A surface that mixes exposed nonpolar rings, open glycine backbone and charged side chains poses an awkward chemical problem. A binder must cover the greasy parts while giving partners to the polar groups it takes out of water. Here that surface belongs to a bacterial MmcQ/YjbR family DNA-binding protein, and the binder is an antibody Fv.

Target sequence: MITPDDFRRLALALPQAVEGAHMGTVDFRCGKIFATLGNPDGAWAMVKLTPDQQEMRVAAEPEIFTPVPGGWGRGGATRLRLAACDEATARGALLDAWRNVAPKKLLGANV

Starting design: VH: EVQLVQSGAEVKKPGSSVKVSCKASGGTFNKYEISWVRQAPGQGLEWMGVILLKYGTTNYAQKFQGRVTITADESTSTAYMELSSLRSEDTAVYYCARWGFRPPGEISWGQGTLVTVSS VL: NFMLTQPHSVSESPGKTVTISCTRSSGSIGSDRVQWYQQRPGSAPTTVIYEDDKRLSGVPDRFSGSIDSSSNSASLTISGLKTEDEADYYCQSSDLYTGGDVFGGGTKLTVL

This is the structural model for those sequences.
């Protein structure tokens, strides 16, 4: 079980990650959005995975991960249930999402 | 070759509820999402919500949160949209639309269901 | 959330080319995939373009979709315009924060 604050801390630990908000939803960006917190409600986060990453995580841990319903989920966006998730799983999912949007120079140099 | 057949037109009084059905033929039911979109007379398209059929999870437009319920019955390949506390402003044609989830690219629309809310 | 703004109407002669714009009010147009729907009078919508630039099976190749990051817009282009193309056209994208679909206001295409 992780809290919303735990998820926030893990997201902001990634290189050049910054927090923002839009329409009452917290988001995390490395230029582009890789995660959100509090949508649809405080029980959930979202990680912006690839379709292949989504399929693997949903199959392995269906209690934790479900696709976002709608267009974003078809592209890989995946809801993460905070109450069912541990810190290691959240860190791994956040790293995958961050890598999907990070500039190539960050991936090759210091990550 | 995918067909979405919706239930017939309905006339409702303010304060009542309506439940529109959308029967899908063709394809494996759990490979799809069903969206509901409405169109008031002379107006544009307005998204209401979606159900991801494999997981039964839903997402609703804020405007309809608390009044709309989207469900599905795999055994009959049918999705449903129920709208409660009807007002005259809810008079519209209600469409279902089916999207392939994996793989994407199968996108089809039902014929529409006119719901008229009048005293 | 964001809005998608389309011209209210456009018109052009048969055989010519028309472009219908779809401008996103906030956030990048490239954040989400854009769809285009055609709706003839009295009929349900049909999908012509999905995922920005992909034609649905059976849609003529004279229909094309594109994205322009500099103007923060999507476009539907119809070349070799035919009278049967006369319809309303809607763009659509998805809003991350509400989780829902956003439609443009629609464009009435008249073929004169």
């Amino acid at each position: 079980m992780i809290t919303p604050d735990d998820f926030r801390r893990l997201a902001l630990a990634l290189p050049q990650a910054v927090e923002g908000a839009h329409m009452g939803t917290v988001d995390f960006r490395c230029g582009k959005i890789f995660a959100t917190l509090g949508n649809p409600d405080g029980a959930w986060a979202m990680v912006k995975l690839t379709p292949d990453q989504q399929e693997m995580r949903v199959a392995a841990e269906p209690e934790i991960f479900t696709p976002v319903p709608g267009g974003w989920g078809r592209g890989g966006a995946t809801r993460l249930r905070l109450a069912a998730c541990d810190e290691a799983t959240a860190r791994g999912a956040l790293l995958d999402a961050w890598r999907n949007v990070a500039p190539k120079k960050l991936l090759g140099a210091n990550v | 070759e995918v067909q979405l057949v919706q239930s017939g037109a309905e006339v409702k009084k303010p304060g009542s509820s309506v439940k529109v059905s959308c029967k899908a033929s063709g394809g494996t039911f759990n490979k799809y999402e069903i969206s509901w979109v409405r169109q008031a007379p002379g107006q544009g398209l307005e998204w209401m919500g979606v159900i991801l059929l494999k997981y039964g999870t839903t997402n609703y437009a804020q405007k309809f949160q608390g009044r709309v319920t989207i469900t599905a019955d795999e055994s009959t390949s049918t999705a449903y949209m129920e709208l409660s506390s009807l007002r005259s402003e809810d008079t519209a044609v209600y469409y279902c639309a089916r999207w392939g989830f994996r793989p994407p690219g199968e996108i089809s629309w039902g014929q529409g269901t006119l719901v008229t809310v009048s005293s | 959330n964001f809005m998608l703004t389309q011209p209210h109407s456009v018109s052009e002669s048969p055989g010519k080319t028309v472009t219908i714009s779809c401008t996103r009010s906030s956030g990048s147009i490239g954040s989400d995939r854009v769809q285009w729907y055609q709706q003839r009078p009295g009929s349900a919508p049909t999908t012509v373009i999905y995922e920005d630039d992909k034609r649905l099976s059976g849609v003529p190749d004279r229909f094309s979709g594109s994205i322009d990051s500099s103007s923060n817009s999507a476009s539907l282009t119809i070349s070799g315009l035919k009278t049967e193309d006369e319809a309303d056209y809607y763009c659509q994208s998805s809003d991350l924060y509400t989780g829902g679909d956003v439609f443009g206001g629609g464009t009435k295409l008249t073929v004169l």

Binder residues are marked VH or VL and numbered sequentially along each chain, not by an antibody convention. Nothing here is measured: every structure and outcome is a computed prediction.

Q: If VH R102T were made, would binding to the target suffer?

A: Yes, predicted binding suffers. In CDR-H3, the arginine lies against target P51 and hydrogen-bonds to target Q54 and the backbone of target R74. Threonine keeps no lasting contact, probably for lack of reach. VH F101 also loses target P67, while VH Y55 picks up target T66. The starting design stays.

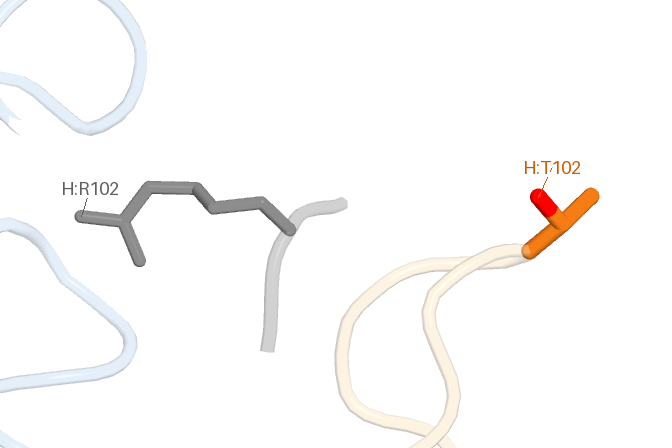
VH R102T, with the old binder laid onto the new pose, the old side chain gray and the new one orange; target residues, blue in close-ups, are too distant to draw here. Only one of the repeated predictions is pictured each time, with dashes for its possible hydrogen bonds; the text goes by what most predictions agree on, which may be fewer bonds.

Q: Is VL G99L a good idea or a bad idea for binding?

A: A good idea: predicted affinity rises. This CDR-L3 glycine only grazes target P69, whereas leucine rests against target V68 and W72. The gain plausibly comes from covering nonpolar surface that glycine leaves bare. The mutation is carried forward.

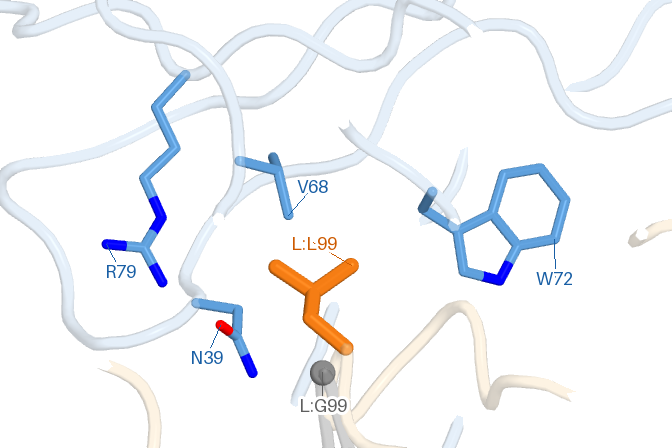
VL G99L with target N39, V68, W72 and R79.

Q: Suppose VH Y55T is introduced. What happens to binding?

A: Modelled binding decreases. The CDR-H2 tyrosine spreads across target V58, T66 and P67, while threonine merely brushes T66. Elsewhere, VH T57 gains target P69 and VL S94 gains target G71, but VH R102 loses its bond to the target R74 backbone and VL Y97 its close fit against target D27. The ring's broad coverage seems hard to replace, and tyrosine stays.

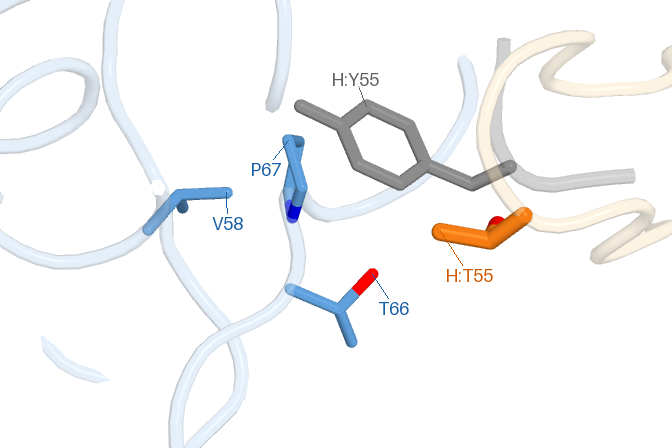
VH Y55T with target V58, T66 and P67.

Q: Up, down or flat: where does binding go after VL D32S?

A: Up, in the prediction. Aspartate and serine both sit against target W72 from CDR-L1, so the contacts do not explain the gain. One possibility is that a small neutral group costs less than a charge to shield from water beside the indole ring. Serine joins VL L99 in the best design so far.

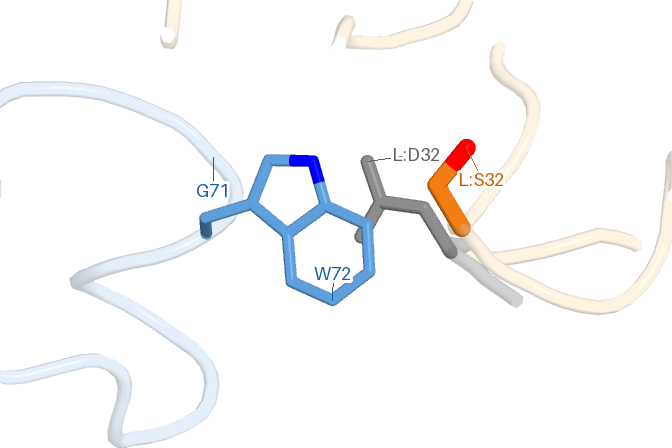
VL D32S with target G71 and W72.

Q: Can you explain what VH Y55L does to binding?

A: It severely impairs predicted binding. Tyrosine reaches target V58 and P67, but leucine settles on target T66, and VH L52 loses target P69. New contacts from VH V50 to target G70 and from VH R102 to the target P51 backbone do not compensate. Being hydrophobic is apparently not enough here, and the mutation is dropped.

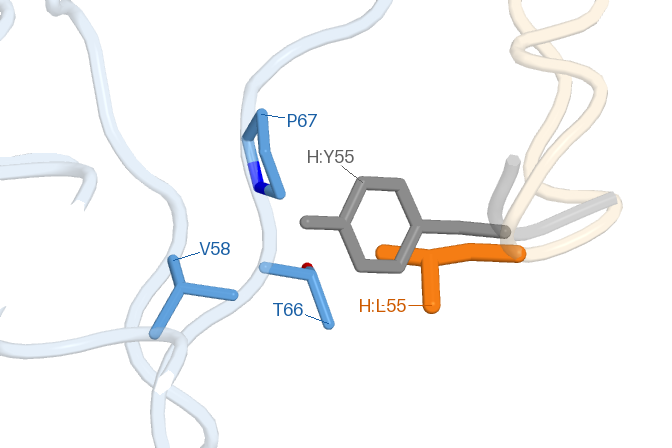
VH Y55L with target V58, T66 and P67.

Q: If VH N59Y were the only difference from the best design so far, would binding remain the same?

A: No, it is predicted to fall sharply. The CDR-H2 asparagine skims target P69 and R79. Tyrosine presses on both and hydrogen-bonds to R79, but VH E33 loses its snug contact with target G70. The bulky ring may disturb the neighbouring fit, though the contacts hardly account for so large a loss. Asparagine stays.

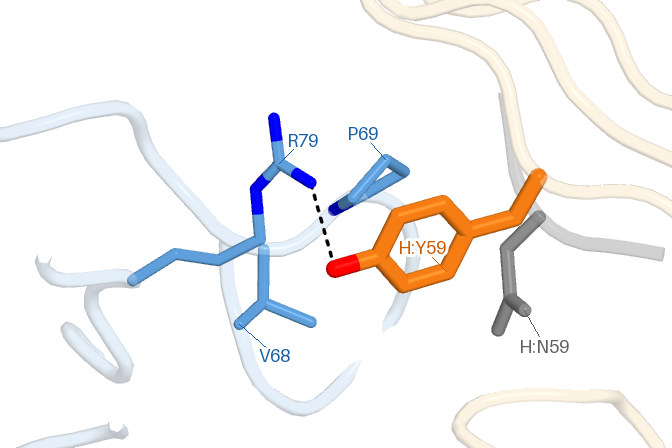
VH N59Y with target V68, P69 and R79.

Q: Would binding suffer if VH F101Q were made?

A: Yes, computed binding weakens. This CDR-H3 phenylalanine lies across target P67, G73 and R74, while glutamine only just reaches R74. VH E33 gains close contact with target R74, but VH R102 loses its hydrogen bonds to the backbone of target G73 and R74. The ring probably both covers the surface and positions its neighbour, and it is retained.

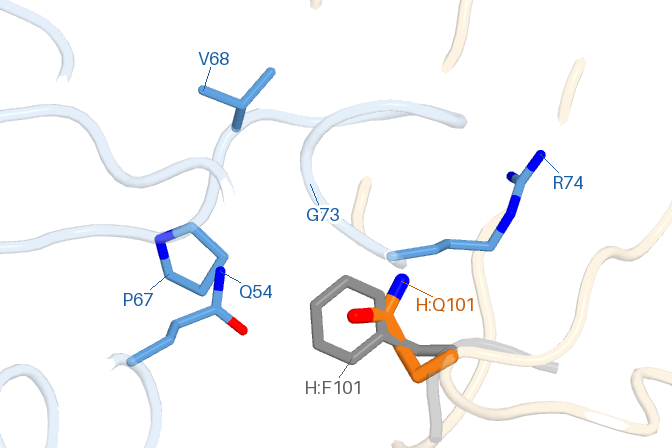
VH F101Q with target Q54, P67, V68, G73 and R74.

Q: VL D95L: good idea or bad idea for binding?

A: A bad idea, as predicted binding drops. The CDR-L3 aspartate has only a glancing contact with target W72. With leucine, the binder's backbone at this position hydrogen-bonds to W72, but the new side chain finds no partner. The contacts leave the decline unexplained, and aspartate stays.

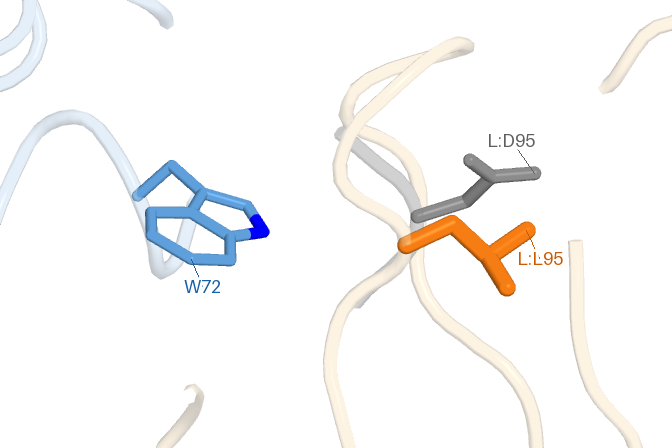
VL D95L with target W72.

Q: What happens to binding when VH E33Q is introduced?

A: Predicted binding decreases greatly. The CDR-H1 glutamate touches target G70, hydrogen-bonds to its backbone and forms a salt bridge with target R74. Glutamine, similar in shape but neutral, keeps both G70 contacts and loses the salt bridge. This trial therefore points quite cleanly to the value of the charge. Glutamate stays.

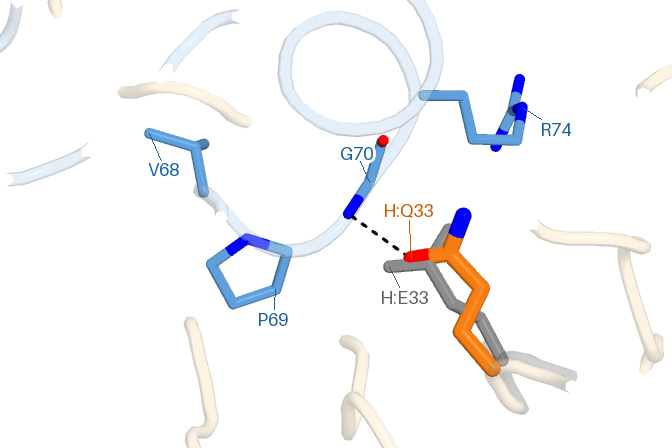
VH E33Q with target V68, P69, G70 and R74.

Q: After VH F101M, is binding up, down or flat?

A: Far down, as modelled. The ring's contacts with target P67, G73 and R74 shrink to a light touch on R74. As with glutamine, VH E33 gains contact with target R74 and VH R102 loses its backbone partners. Flexible chains, polar or not, seem poor substitutes for a flat ring, though the contacts do not say why methionine costs more. Phenylalanine stays.

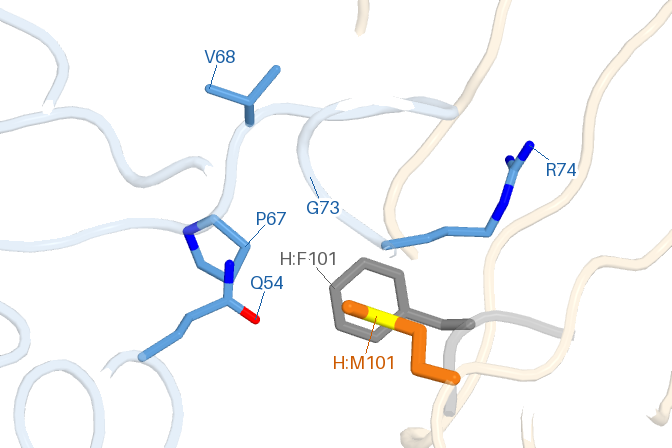
VH F101M with target Q54, P67, V68, G73 and R74.

Q: What does VH Y55K do to binding, and why?

A: It is predicted to impair binding badly. Like leucine, lysine trades target V58 and P67 for T66, and VH L52 parts from target P69. VH T57 picks up that proline, but VH E33 fits less closely to target G70. The resemblance to the leucine trial suggests a problem of shape more than charge. The mutation is dropped.

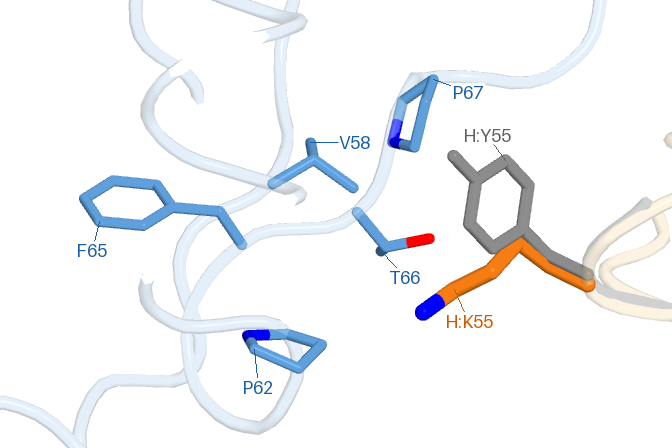
VH Y55K with target V58, P62, F65, T66 and P67.

Q: With VH Y55A as the only change to the best design so far, would binding remain the same?

A: No, it is expected to decrease. Alanine gives up target V58 and P67 and scarcely meets target T66, with no changes elsewhere. The penalty is smaller than for leucine or lysine, perhaps because an empty space disturbs the loop less than an ill-fitting chain does. Tyrosine stays.

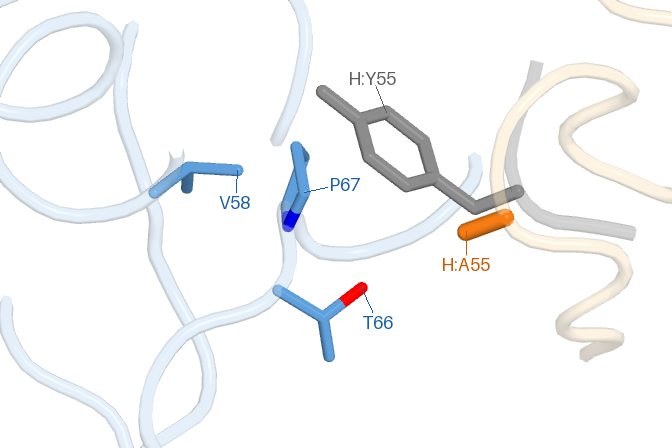
VH Y55A with target V58, T66 and P67.

Q: If VH P103S were made, would binding suffer?

A: No, predicted binding actually improves. Neither residue at this CDR-H3 position holds a contact with the target, and VH R102 even loses its hydrogen bond to the target G73 backbone. The contacts offer no explanation, although removing proline's backbone constraint might let the loop sit more comfortably. Serine is carried forward alongside VL S32 and VL L99.

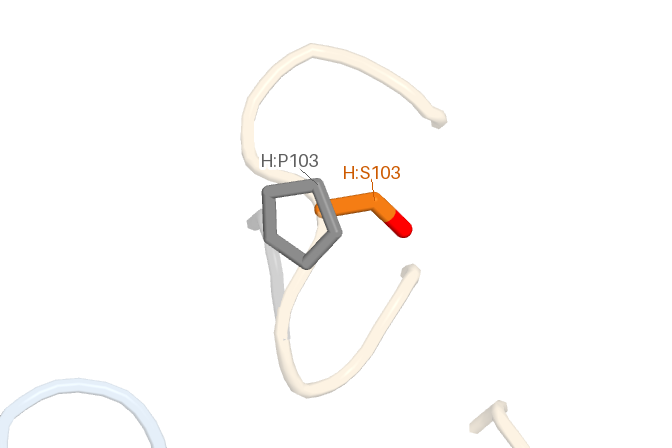
VH P103S, with no target residue near enough to draw.

Q: Good idea or bad idea for binding: VH L52W?

A: A bad idea: predicted affinity falls steeply. The CDR-H2 leucine spans target P67 and P69, while tryptophan keeps only P67. Across the interface, VL L96 also loses target K48. The indole may be too bulky to sit against both prolines, shifting the binder as a result. Leucine stays.

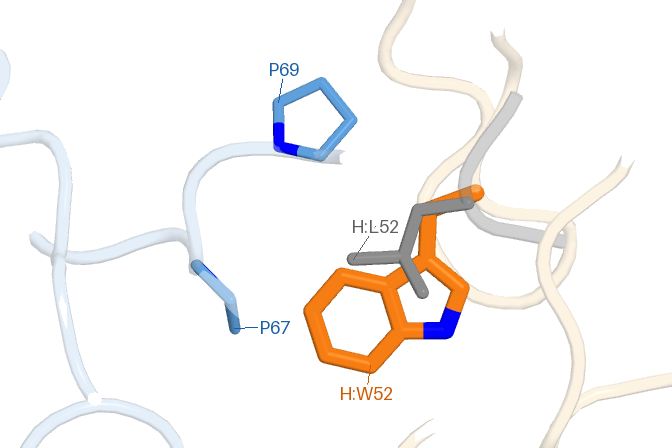
VH L52W with target P67 and P69.

Q: Say VH R102G goes in. What happens to binding?

A: Computed binding decreases sharply. In the best design so far, the arginine's remaining contact is a hydrogen bond to target Q54. Glycine holds on to nothing, and the backbone of VL N1 loses its bond to target H22. As with threonine, lost reach is a likely cause, and glycine may also slacken CDR-H3. Arginine stays.

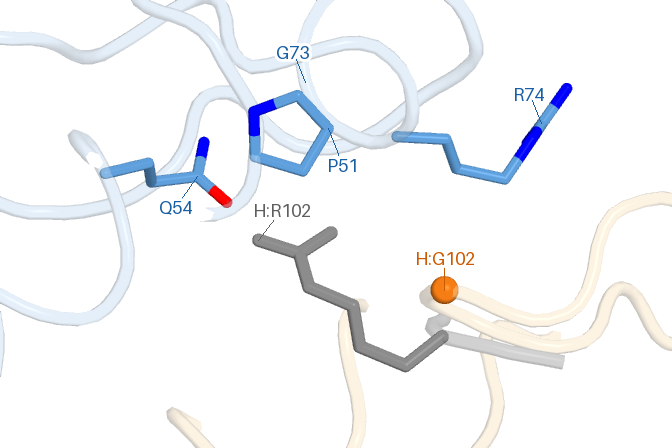
VH R102G with target P51, Q54, G73 and R74.

Q: Up, down or flat: binding after VH Y55V?

A: Down, by prediction. Valine leaves target V58 and P67 uncovered and makes only faint contact with target T66. It behaves like threonine and alanine, which suggests that short side chains cannot span this patch, whatever their polarity. Tyrosine stays.

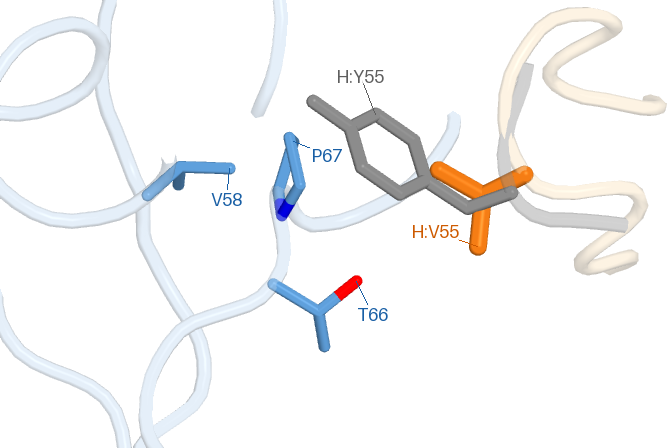
VH Y55V with target V58, T66 and P67.

Q: Can you explain what VL S31M does to binding?

A: It leaves predicted binding about unchanged. The CDR-L1 serine grazes target W72, and methionine leans on it more fully. Several VL residues already surround that tryptophan, so more cover may add little. The mutation is not kept.

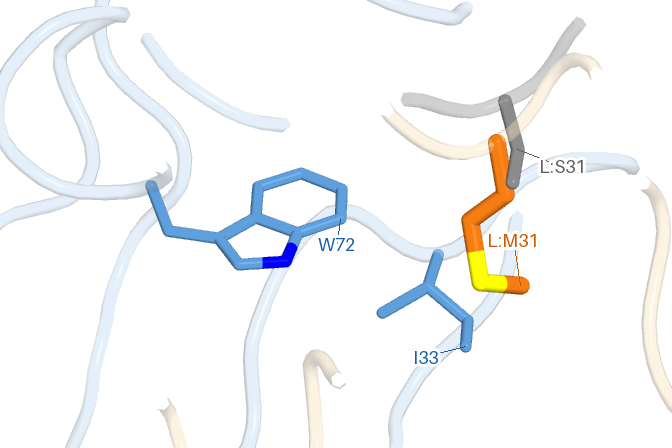
VL S31M with target I33 and W72.

The best design overall carries VL G99L, VL D32S and VH P103S. It is predicted to bind far better than the start, with a confidently modelled interface.

Final design: VH: EVQLVQSGAEVKKPGSSVKVSCKASGGTFNKYEISWVRQAPGQGLEWMGVILLKYGTTNYAQKFQGRVTITADESTSTAYMELSSLRSEDTAVYYCARWGFRSPGEISWGQGTLVTVSS VL: NFMLTQPHSVSESPGKTVTISCTRSSGSIGSSRVQWYQQRPGSAPTTVIYEDDKRLSGVPDRFSGSIDSSSNSASLTISGLKTEDEADYYCQSSDLYTLGDVFGGGTKLTVL

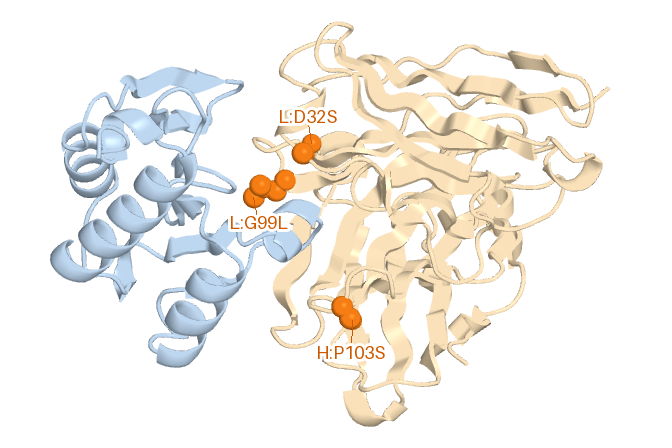
The whole final complex, with the target pale blue, the binder pale orange and the side chains that differ from the start as orange spheres.

In VH, the predictions favor a negative charge at position 33 to pair with target R74, and a long hydrogen-bond donor, arginine, at 102 to reach target Q54. They favor aromatic rings at VH 55, over target V58 and P67, and at VH 101, over target P67, G73 and R74. A medium-sized leucine at VH 52 suits target P67 and P69, and serine is preferred to proline at VH 103, though it has no target partner.

In VL, the predicted interface centres on target W72, with nonpolar leucine favored at VL 99 and small, neutral serine at VL 32. VL L96 covers target I33, M46, K48 and W72, and VL Y97 hydrogen-bonds to target D27, R29 and N39, although no trial tests either position.

The predictions argue against neutralising VH E33, shortening VH R102, swapping the rings of VH Y55 and F101 for short or flexible chains, putting large rings at VH 52 or 59, or placing leucine at VL 95. Judge an added contact together with what its neighbours lose, because touching more of this target does not by itself improve predicted binding.